# A two-helix minibinder on a DUF952 domain protein

The target is a DUF952 domain-containing protein from Kordiimonas; the sequence may be one domain of it.

Target sequence: MEQSATTVYKILRPSEWEEARANSAYLGSADDIRDGFIHFSTAKQMPGTASKYFTDTDEIYVLAFKPSVFPTEEMKWEKSRGDQLFPHLHGPLDVALAHIEKKLVRPTDKDFDFSDIIGD

The binder is a 64-residue minibinder built from two helices.

Starting binder sequence: SEEEKREIREKAERPYQRALALAGEIEPDPDSERAKKIRARLKKNMLRLIDRQIKRLEARLAAQ

Co-folded model of the target and the binder:
């Protein structure tokens, strides 16, 4: 399976994951609710997303999804930072659809290491 | 069963209430057009989630 072409990833804070797992349901972070869609990342985009938006936590959860689990009309690739296309989900997220769920922990002031998830 | 469907609807309540609380922090005036749009979108997405989970349950039961 080619990870960068066939997989999209959602990064969650621990409190978001605990609630989403318990209820198989997630309606978005504060940023997602403000922007009107749930932000996802490709494998290559995850380190940048983590370093920019997850500086307030040493623990995250990474969920991997095949895009085909979402209705085609809801998963859209749209320009965002750096004129780069990002996967955006214009609908609700059922976290039970993830085929990988992984906790990452970083030392304070170091970046998260995604190599075990994406194999690079 | 009807009990399993009820559980699906009940489980969606906590994520929905959390999302509504966040919406209130984003836009504190509940009567603004922005607040109304955010709440309408959240309700629509909650109902979509419930409907999809019920359909998956029904498909599973039909396969038994």
């Amino acid at each position: 399976m080619e990870q960068s072409a066939t997989t999209v990833y959602k990064i969650l804070r621990p409190s978001e994951w605990e609630e989403a797992r318990a209820n198989s349901a997630y309606l978005g972070s504060a940023d997602d609710i403000r922007d009107g869609f749930i932000h996802f990342s490709t494998a290559k985009q995850m380190p940048g997303t983590a370093s920019k938006y997850f500086t307030d936590t040493d623990e995250i959860y990474v969920l991997a999804f095949k895009p085909s689990v979402f209705p085609t009309e809801e998963m859209k690739w749209e320009k965002s930072r750096g004129d780069q296309l990002f996967p955006h989900l214009h609908g609700p997220l059922d976290v039970a659809l993830a085929h990988i769920e992984k906790k990452l922990v970083r030392p304070t002031d170091k970046d998260f290491d995604f190599s075990d998830i994406i194999g690079d | 069963s009807e009990e399993e469907k009820r559980e699906i609807r009940e489980k969606a309540e906590r994520p929905y209430q959390r999302a509504l609380a966040l919406a209130g922090e984003i836009e504190p005036d509940p009567d603004s057009e922005r607040a109304k749009k955010i709440r309408a979108r959240l309700k629509k997405n909650m109902l979509r989630l419930i409907d999809r989970q019920i359909k998956r349950l029904e498909a599973r039961l039909a396969a038994q």

Every structure here is modelled and every effect on binding is computed; none has been measured.

The target site combines an acidic patch, a greasy strip and a loop. E16, E19 and N23 lie on one helix, A30, I33 and R34 on another, and the S24 to S29 loop joins them. E74 and the G91 to D94 loop form the far side.

In the starting design, binder helix 1 sets P15 against the target's N23 and A25, Y16 and A19 against L27, and L22 and I26 against the second target helix. Its R18 forms salt bridges with E16 and E19. On binder helix 2, L42 packs on I33, N45 on G91 and P92, and L49 on A25, P92 and D94. Around them, R48 and R52 pair with E74, R56 pairs with D94, and Q53 hydrogen-bonds to D94 and the backbone of S24. This design is the first template.

## 1. Positions 18, 23, 48 and 56

This mutant carries R to Q at position 18, A to I at 23, R to S at 48 and R to Q at 56. In the template, R18 bridges E16 and E19, R48 bridges E74, R56 bridges D94, and A23 sits at the edge of I33.

The combination is predicted to impair binding, so the template stays. Q18 keeps only a hydrogen bond to E19, S48 just grazes P92, and I23 and Q56 find no steady partner. Three positive charges facing acids are gone, which probably explains much of the loss, though the mutations are not separated.

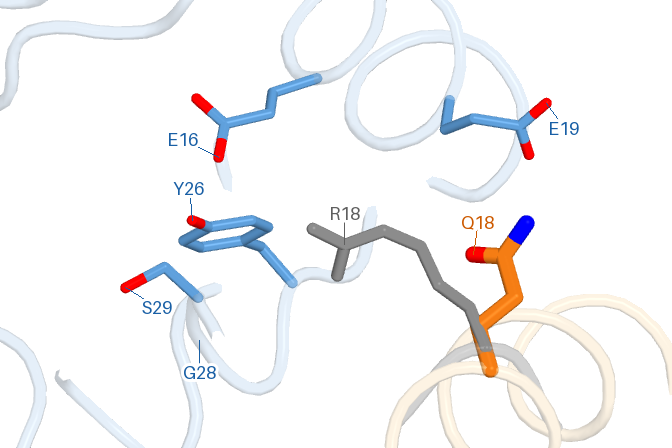
Close-up of R to Q at position 18, with the old side chain gray, the new one orange and target residues E16, E19, Y26, G28 and S29 blue. Dashes in these pictures mark polar contacts in a single prediction; the text follows the consensus of the predictions, so the two can differ.

## 2. Positions 23, 38 and 48

Here the mutations are A to L at position 23, I to V at 38 and R to H at 48. A23 and I38 both lie at the margin of I33, while R48 pairs with E74 and packs on P92.

The mutant comes out behind in the prediction, and the template is kept. H48 has only slight contact with E74 and P92, L23 has none that lasts, and V38 stays marginal. Histidine is shorter than arginine and often uncharged, so a weaker hold on E74 is a plausible cause.

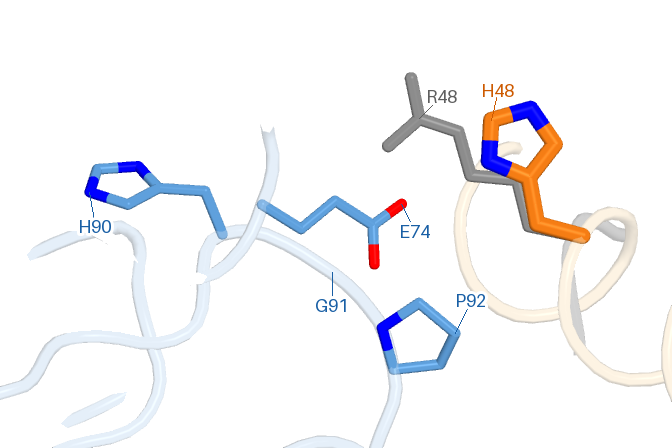
Close-up of R to H at position 48, with target residues E74, H90, G91 and P92.

## 3. Positions 34, 42 and 52

The next mutant combines R to M at position 34, L to M at 42 and R to V at 52. The binder's R34 sits near the target's own R34, an unfavorable pairing of like charges. L42 packs on I33, and R52 packs on P71 and bridges E74.

This one is strongly disfavored by the calculation; the template does not change. M42 still covers I33 and M34 lies only loosely by the target's R34, but V52 touches nothing steadily. A short, uncharged valine cannot pair with E74, the likeliest weakness among the three.

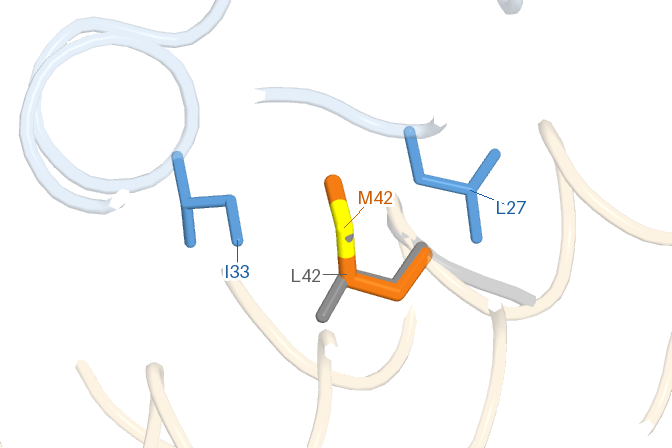
Close-up of L to M at position 42, with target residues L27 and I33.

## 4. Positions 34, 38 and 49

Now R to K at position 34, I to S at 38 and L to F at 49 are tried. R34 still faces a like charge, I38 skirts I33, and L49 fills the space between A25, P92 and D94.

The calculation rates this mutant about level with the template, which is not replaced. F49 retains all three contacts and adds S24, but Q53 loses its hydrogen bond to the S24 backbone. K34 reaches nothing steadily, and S38 stays at the edge. Position 49 apparently accepts an aromatic side chain as well as leucine, at least in this company.

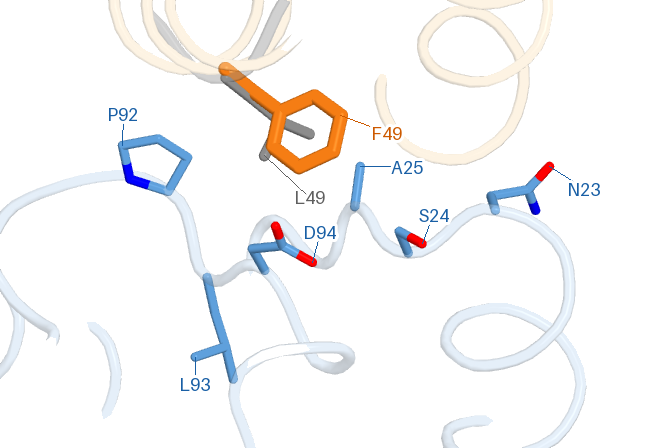
Close-up of L to F at position 49, with target residues N23, S24, A25, P92, L93 and D94.

## 5. Positions 11, 14, 23 and 48

Four mutations come together: K to L at position 11, R to T at 14, A to F at 23 and R to N at 48. K11 packs on N23, R14 hovers near E19 and N23, A23 is marginal to I33, and R48 holds E74 and P92.

Binding is predicted to weaken greatly, so the template remains. The model does not settle on a reliable placement, so no new contacts can be read. Removing three positive charges beside an acidic surface may contribute, but the result cannot be assigned to any one position.

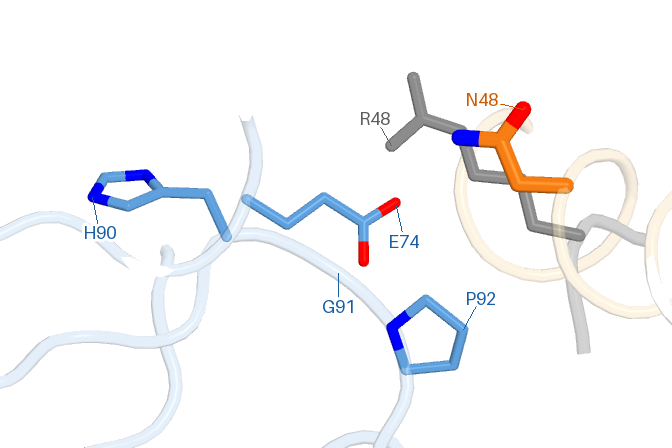
Close-up of R to N at position 48, with target residues E74, H90, G91 and P92.

## 6. Positions 15, 38 and 56

The mutant pairs P to F at position 15 with I to V at 38 and R to K at 56. P15 rests on N23 and A25, I38 is peripheral, and R56 bridges D94.

It falls far behind in the prediction, leaving the template in place. K56 preserves its salt bridge, and V38 still only skirts the second target helix. F15 spreads over E19, A25, Y26 and L27, yet Y16 loses L27 and L49 loses D94. The bulky ring perhaps crowds its neighbors; more contact at one position does not mean a better predicted interface.

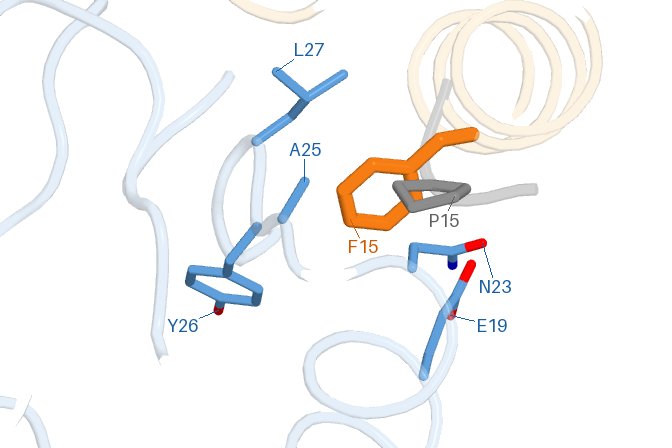
Close-up of P to F at position 15, with target residues E19, N23, A25, Y26 and L27.

## 7. Positions 11, 16, 34 and 49

This set is K to L at position 11, Y to R at 16, R to Y at 34 and L to N at 49. K11 packs on N23, Y16 on L27, and L49 on A25, P92 and D94; R34 faces the target's R34.

The calculation disfavors it by a wide margin, and the template stands. Again there is no trustworthy placement from which to read contacts. Replacing Y16 and L49 with polar side chains removes greasy surface from both helices, a reasonable but unproven explanation.

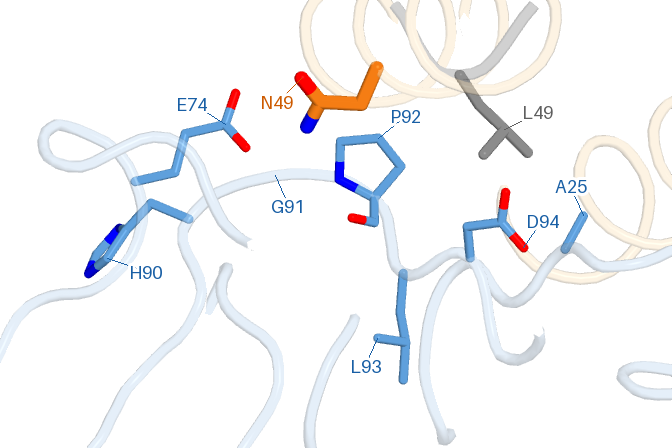
Close-up of L to N at position 49, the mutant laid onto the earlier design's pose, with target residues A25, E74, H90, G91, P92, L93 and D94.

## 8. Positions 15, 53 and 55

The mutations are P to A at position 15, Q to K at 53 and K to A at 55. P15 packs on N23 and A25, Q53 hydrogen-bonds to D94 and the S24 backbone, and K55 has no steady target contact.

This mutant is predicted to improve binding and becomes the new template. A15 covers the same two residues with a smaller side chain. K53 keeps the S24 backbone bond, adds one to the S24 side chain and forms a salt bridge with D94. That added charge pairing likely helps, though the three mutations are untested apart; A55 remains clear of the target.

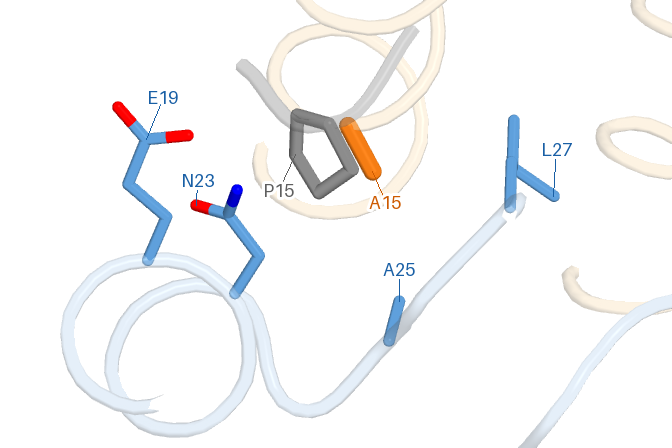
Close-up of P to A at position 15, with target residues E19, N23, A25 and L27.

## 9. Positions 52, 53 and 56

On the new template come R to K at position 52, K to R at 53 and R to L at 56. R52 bridges E74, K53 holds S24 and D94, and R56 bridges D94 and packs on L97.

Predicted binding drops sharply, and the template is retained. K52 keeps its salt bridge, but R53 holds only the S24 backbone and L56 has no steady contact. D94 thus loses both of its charged partners, a likely reason for the fall.

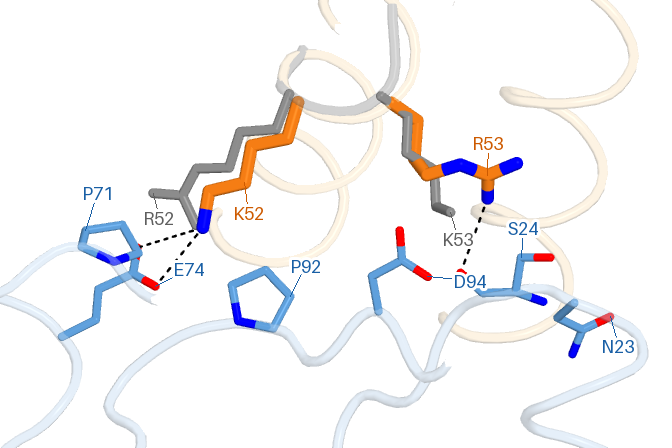
Close-up of R to K at position 52 and K to R at position 53, with target residues N23, S24, P71, E74, P92 and D94.

## 10. Positions 15, 45, 52 and 56

This mutant has A to G at position 15, N to T at 45, R to N at 52 and R to Q at 56. A15 packs on N23 and A25, N45 on G91 and P92, while R52 and R56 bridge E74 and D94.

It is heavily disfavored by the calculation, so nothing carries forward. G15 makes only glancing contact, and T45 trades G91 for L27. N52 and Q56 lose both salt bridges, as expected for uncharged side chains, and that probably weighs on the result.

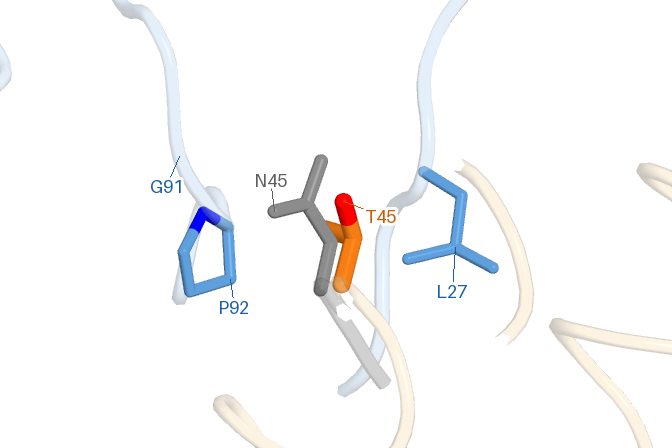
Close-up of N to T at position 45, with target residues L27, G91 and P92.

## 11. Positions 16, 22, 48 and 53

Next are Y to F at position 16, L to I at 22, R to D at 48 and K to G at 53. Y16 packs on L27, L22 on I33, R48 pairs with E74 and packs on P92, and K53 holds S24 and D94.

The prediction puts this mutant behind the template, which is kept. F16 still covers L27, and I22 reaches both A30 and I33. By contrast, D48 places a negative charge near E74, and G53 has no side chain to hold S24 or D94. Those two changes are the likelier liabilities.

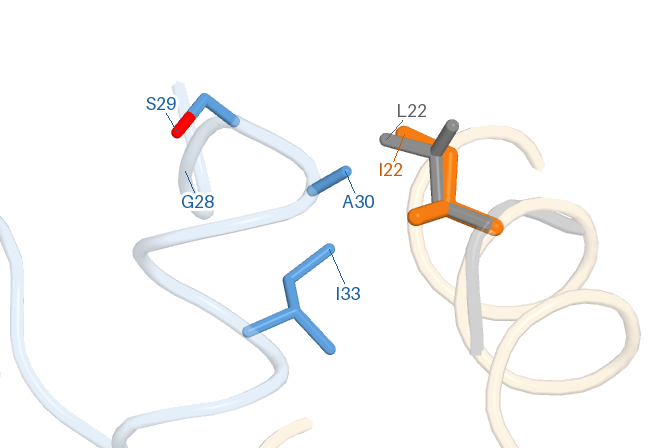
Close-up of L to I at position 22, with target residues G28, S29, A30 and I33.

## 12. Positions 15, 26 and 49

The mutations here are A to I at position 15, I to V at 26 and L to N at 49. A15 packs on N23 and A25, I26 on A30, I33 and R34, and L49 on A25, P92 and D94.

A large loss of binding is predicted, and the template holds its place. I15 widens its contacts to E19 and L27, but V26 gives up I33, and N49 keeps only P92. Less greasy cover at positions 26 and 49 fits the outcome, although I15 may also be too bulky.

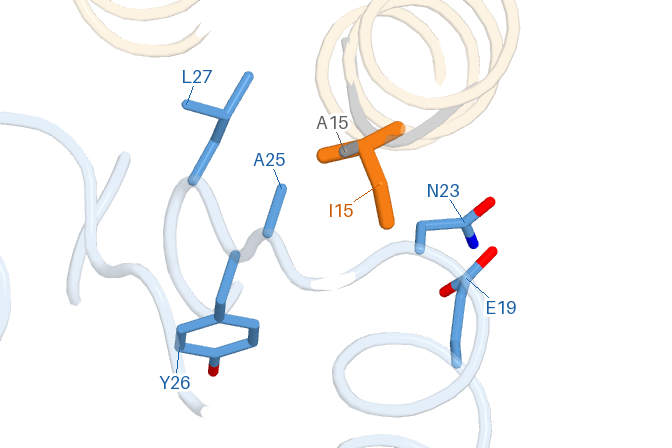
Close-up of A to I at position 15, with target residues E19, N23, A25, Y26 and L27.

## 13. Positions 11, 21, 48 and 58

This mutant combines K to G at position 11, A to R at 21, R to K at 48 and E to D at 58. K11 packs on N23, and R48 bridges E74 and packs on P92; A21 and E58 have no steady target contact.

It comes out ahead in the prediction and takes over as the template. K48 preserves both of its predecessor's contacts. G11 only brushes N23 and A25, R21 lies near E19, and D58 stays clear of the target. R18 now bridges E16 as well as E19. An extra positive charge near acidic E19 may help, but the contacts do not single out a cause.

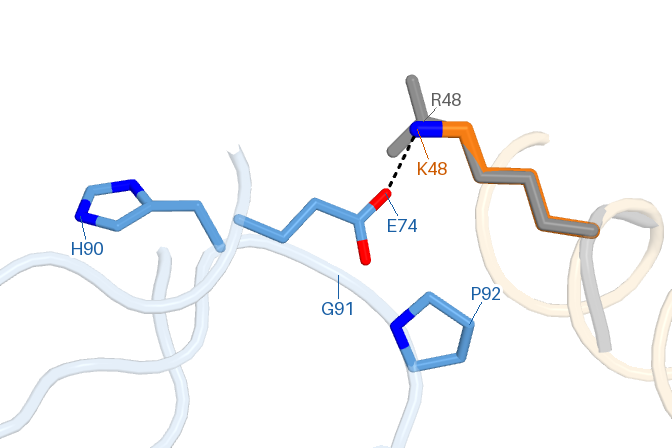
Close-up of R to K at position 48, with target residues E74, H90, G91 and P92.

## 14. Positions 14, 16 and 34

Now come R to N at position 14, Y to F at 16 and R to Q at 34. R14 hydrogen-bonds to N23, Y16 packs on L27, and the binder's R34 faces its like-charged counterpart.

The calculation finds no real difference from the template, which stays. N14 keeps the hydrogen bond and F16 keeps L27, while Q34 has no steady contact. The aromatic ring at position 16 seems to matter more than tyrosine's hydroxyl.

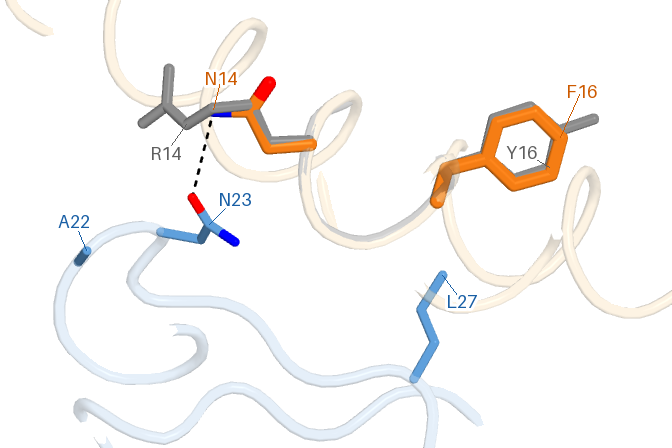
Close-up of R to N at position 14 and Y to F at position 16, with target residues A22, N23 and L27.

## 15. Positions 15, 19 and 45

The mutations are A to Y at position 15, A to V at 19 and N to L at 45. A15 packs on A25, A19 on L27, and N45 on G91 and P92.

This mutant is predicted to weaken binding severely; the template is unchanged. Y15 touches five residues from E19 to L27, V19 stays on L27, and L45 adds L27 to its contacts. Meanwhile R14 loses N23, Y16 loses L27 and R18 loses E16. Added bulk on helix 1 probably disturbs these neighbors.

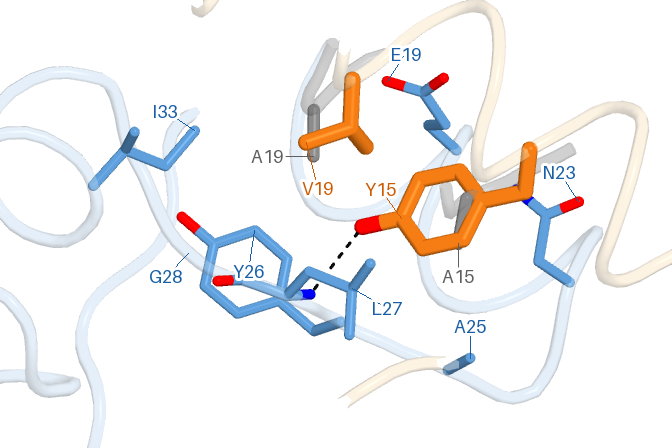
Close-up of A to Y at position 15 and A to V at position 19, with target residues E19, N23, A25, Y26, L27, G28 and I33.

## 16. Positions 21, 45, 52 and 53

This time R to L at position 21, N to F at 45, R to Y at 52 and K to L at 53 are combined. R21 lies near E19, N45 packs on G91 and P92, R52 bridges E74, and K53 holds S24 and D94.

The mutant is disfavored by the calculation, and the template survives. F45 adds H90, and Y52 packs on P71, E74 and P92 with a hydrogen bond to E74. L53 keeps only packing on D94, and L21 has no steady contact. The new surface apparently does not repay the lost charge pairs with E74 and D94.

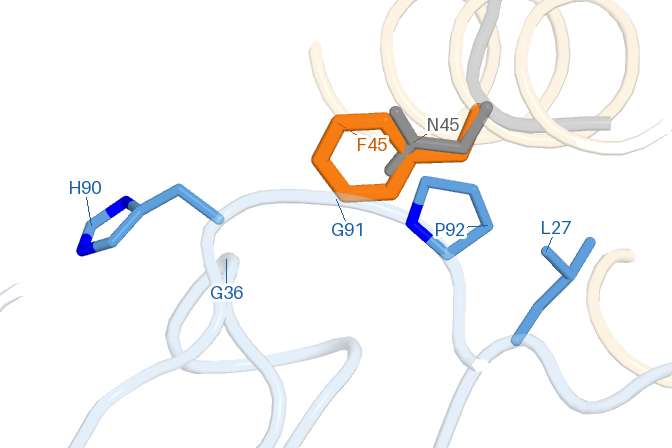
Close-up of N to F at position 45, with target residues L27, G36, H90, G91 and P92.

## 17. Positions 15, 22, 52 and 53

Here A to K at position 15, L to F at 22, R to A at 52 and K to Q at 53 go in together. A15 packs on A25, L22 on A30 and I33, R52 bridges E74, and K53 holds S24 and D94.

Binding is predicted to suffer badly, so the template stays. K15 bridges E19 and hydrogen-bonds to the backbone of E19, A22 and A25, and F22 retains its packing. However, A52 loses E74, Q53 keeps only a bond to the N23 backbone, and Y16 loses L27. The lost charges on helix 2 likely contribute, despite K15's new partners.

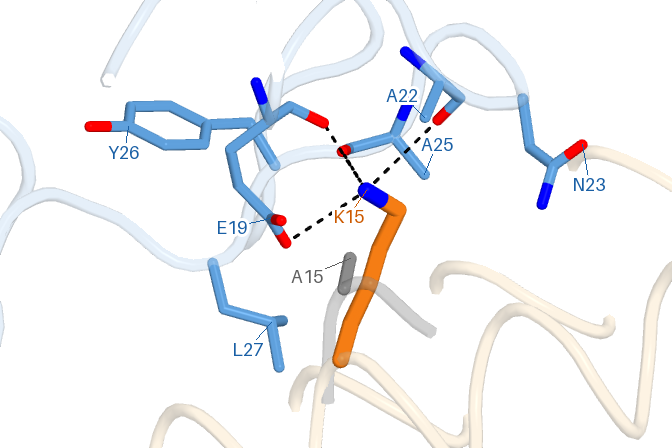
Close-up of A to K at position 15, with target residues E19, A22, N23, A25, Y26 and L27.

## 18. Positions 14, 16, 19 and 22

This mutant carries R to I at position 14, Y to K at 16, A to T at 19 and L to M at 22. R14 hydrogen-bonds to N23, Y16 and A19 pack on L27, and L22 packs on A30 and I33.

It lands far behind the template in the prediction and is not carried forward. I14, K16, T19 and M22 all still touch their old partners, and M22 adds S29. Elsewhere, R18 loses E16 and the G28 backbone, and L42 loses I33. Swapping an aromatic ring for a charged lysine over L27 is one plausible cost.

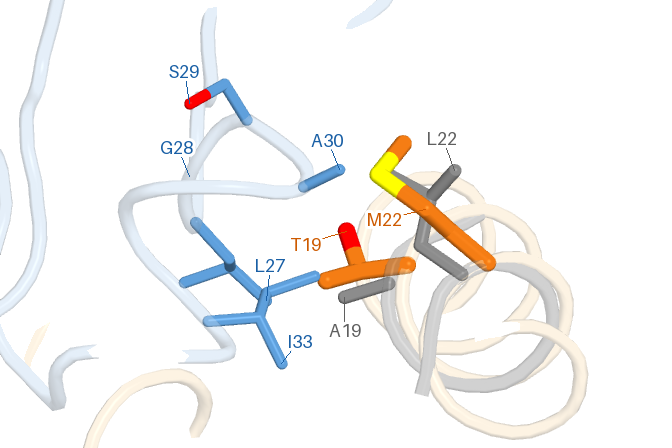
Close-up of A to T at position 19 and L to M at position 22, with target residues L27, G28, S29, A30 and I33.

## The overall best and what the target wants

The best design overall is mutant 13, which is predicted to bind far better than the start. It differs by G11, A15, R21, K48, K53, A55 and D58.

Final binder sequence: SEEEKREIREGAERAYQRALRLAGEIEPDPDSERAKKIRARLKKNMLKLIDRKIARLDARLAAQ

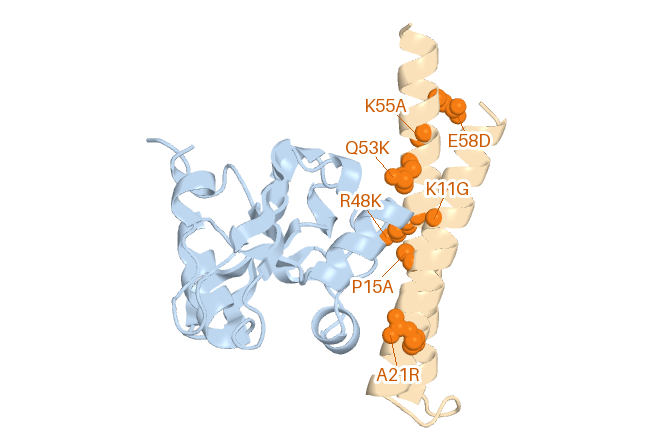
The whole final complex, with the target pale blue, the binder pale orange and the side chains that differ from the start shown as orange spheres.

The predictions favor a greasy center ringed by positive charge. On helix 1, position 15 does best with alanine: glycine and every larger replacement tried fall far behind, always alongside other mutations. Position 16 favors an aromatic ring over L27, with phenylalanine tolerated, while arginine and lysine appear only in poor mutants. Leucine at 22 and isoleucine at 26 cover A30 and I33, and no replacement there comes out ahead.

On helix 2, position 49 favors leucine or phenylalanine; both mutants with asparagine do badly. N45 sits well against G91 and P92, and neither bulkier nor greasier substitutes help.

The charged rim wants arginine or lysine at 48 and arginine at 52 for E74, lysine at 53 for S24 and D94, and arginine at 56 for D94. R18 plays the same part against E16 and E19. Lysine at 52 or 56 keeps its salt bridge, but has been tried only in mutants that fail for possibly other reasons. Position 34 matters less: lysine and glutamine there cost nothing noticeable.

What the predictions advise against is neutral or negative side chains opposite E74 and D94, polar ones at 49, and bulk at 15. Since most mutations were tested in groups, these remain preferences rather than proven rules, and extra contacts alone are a poor guide.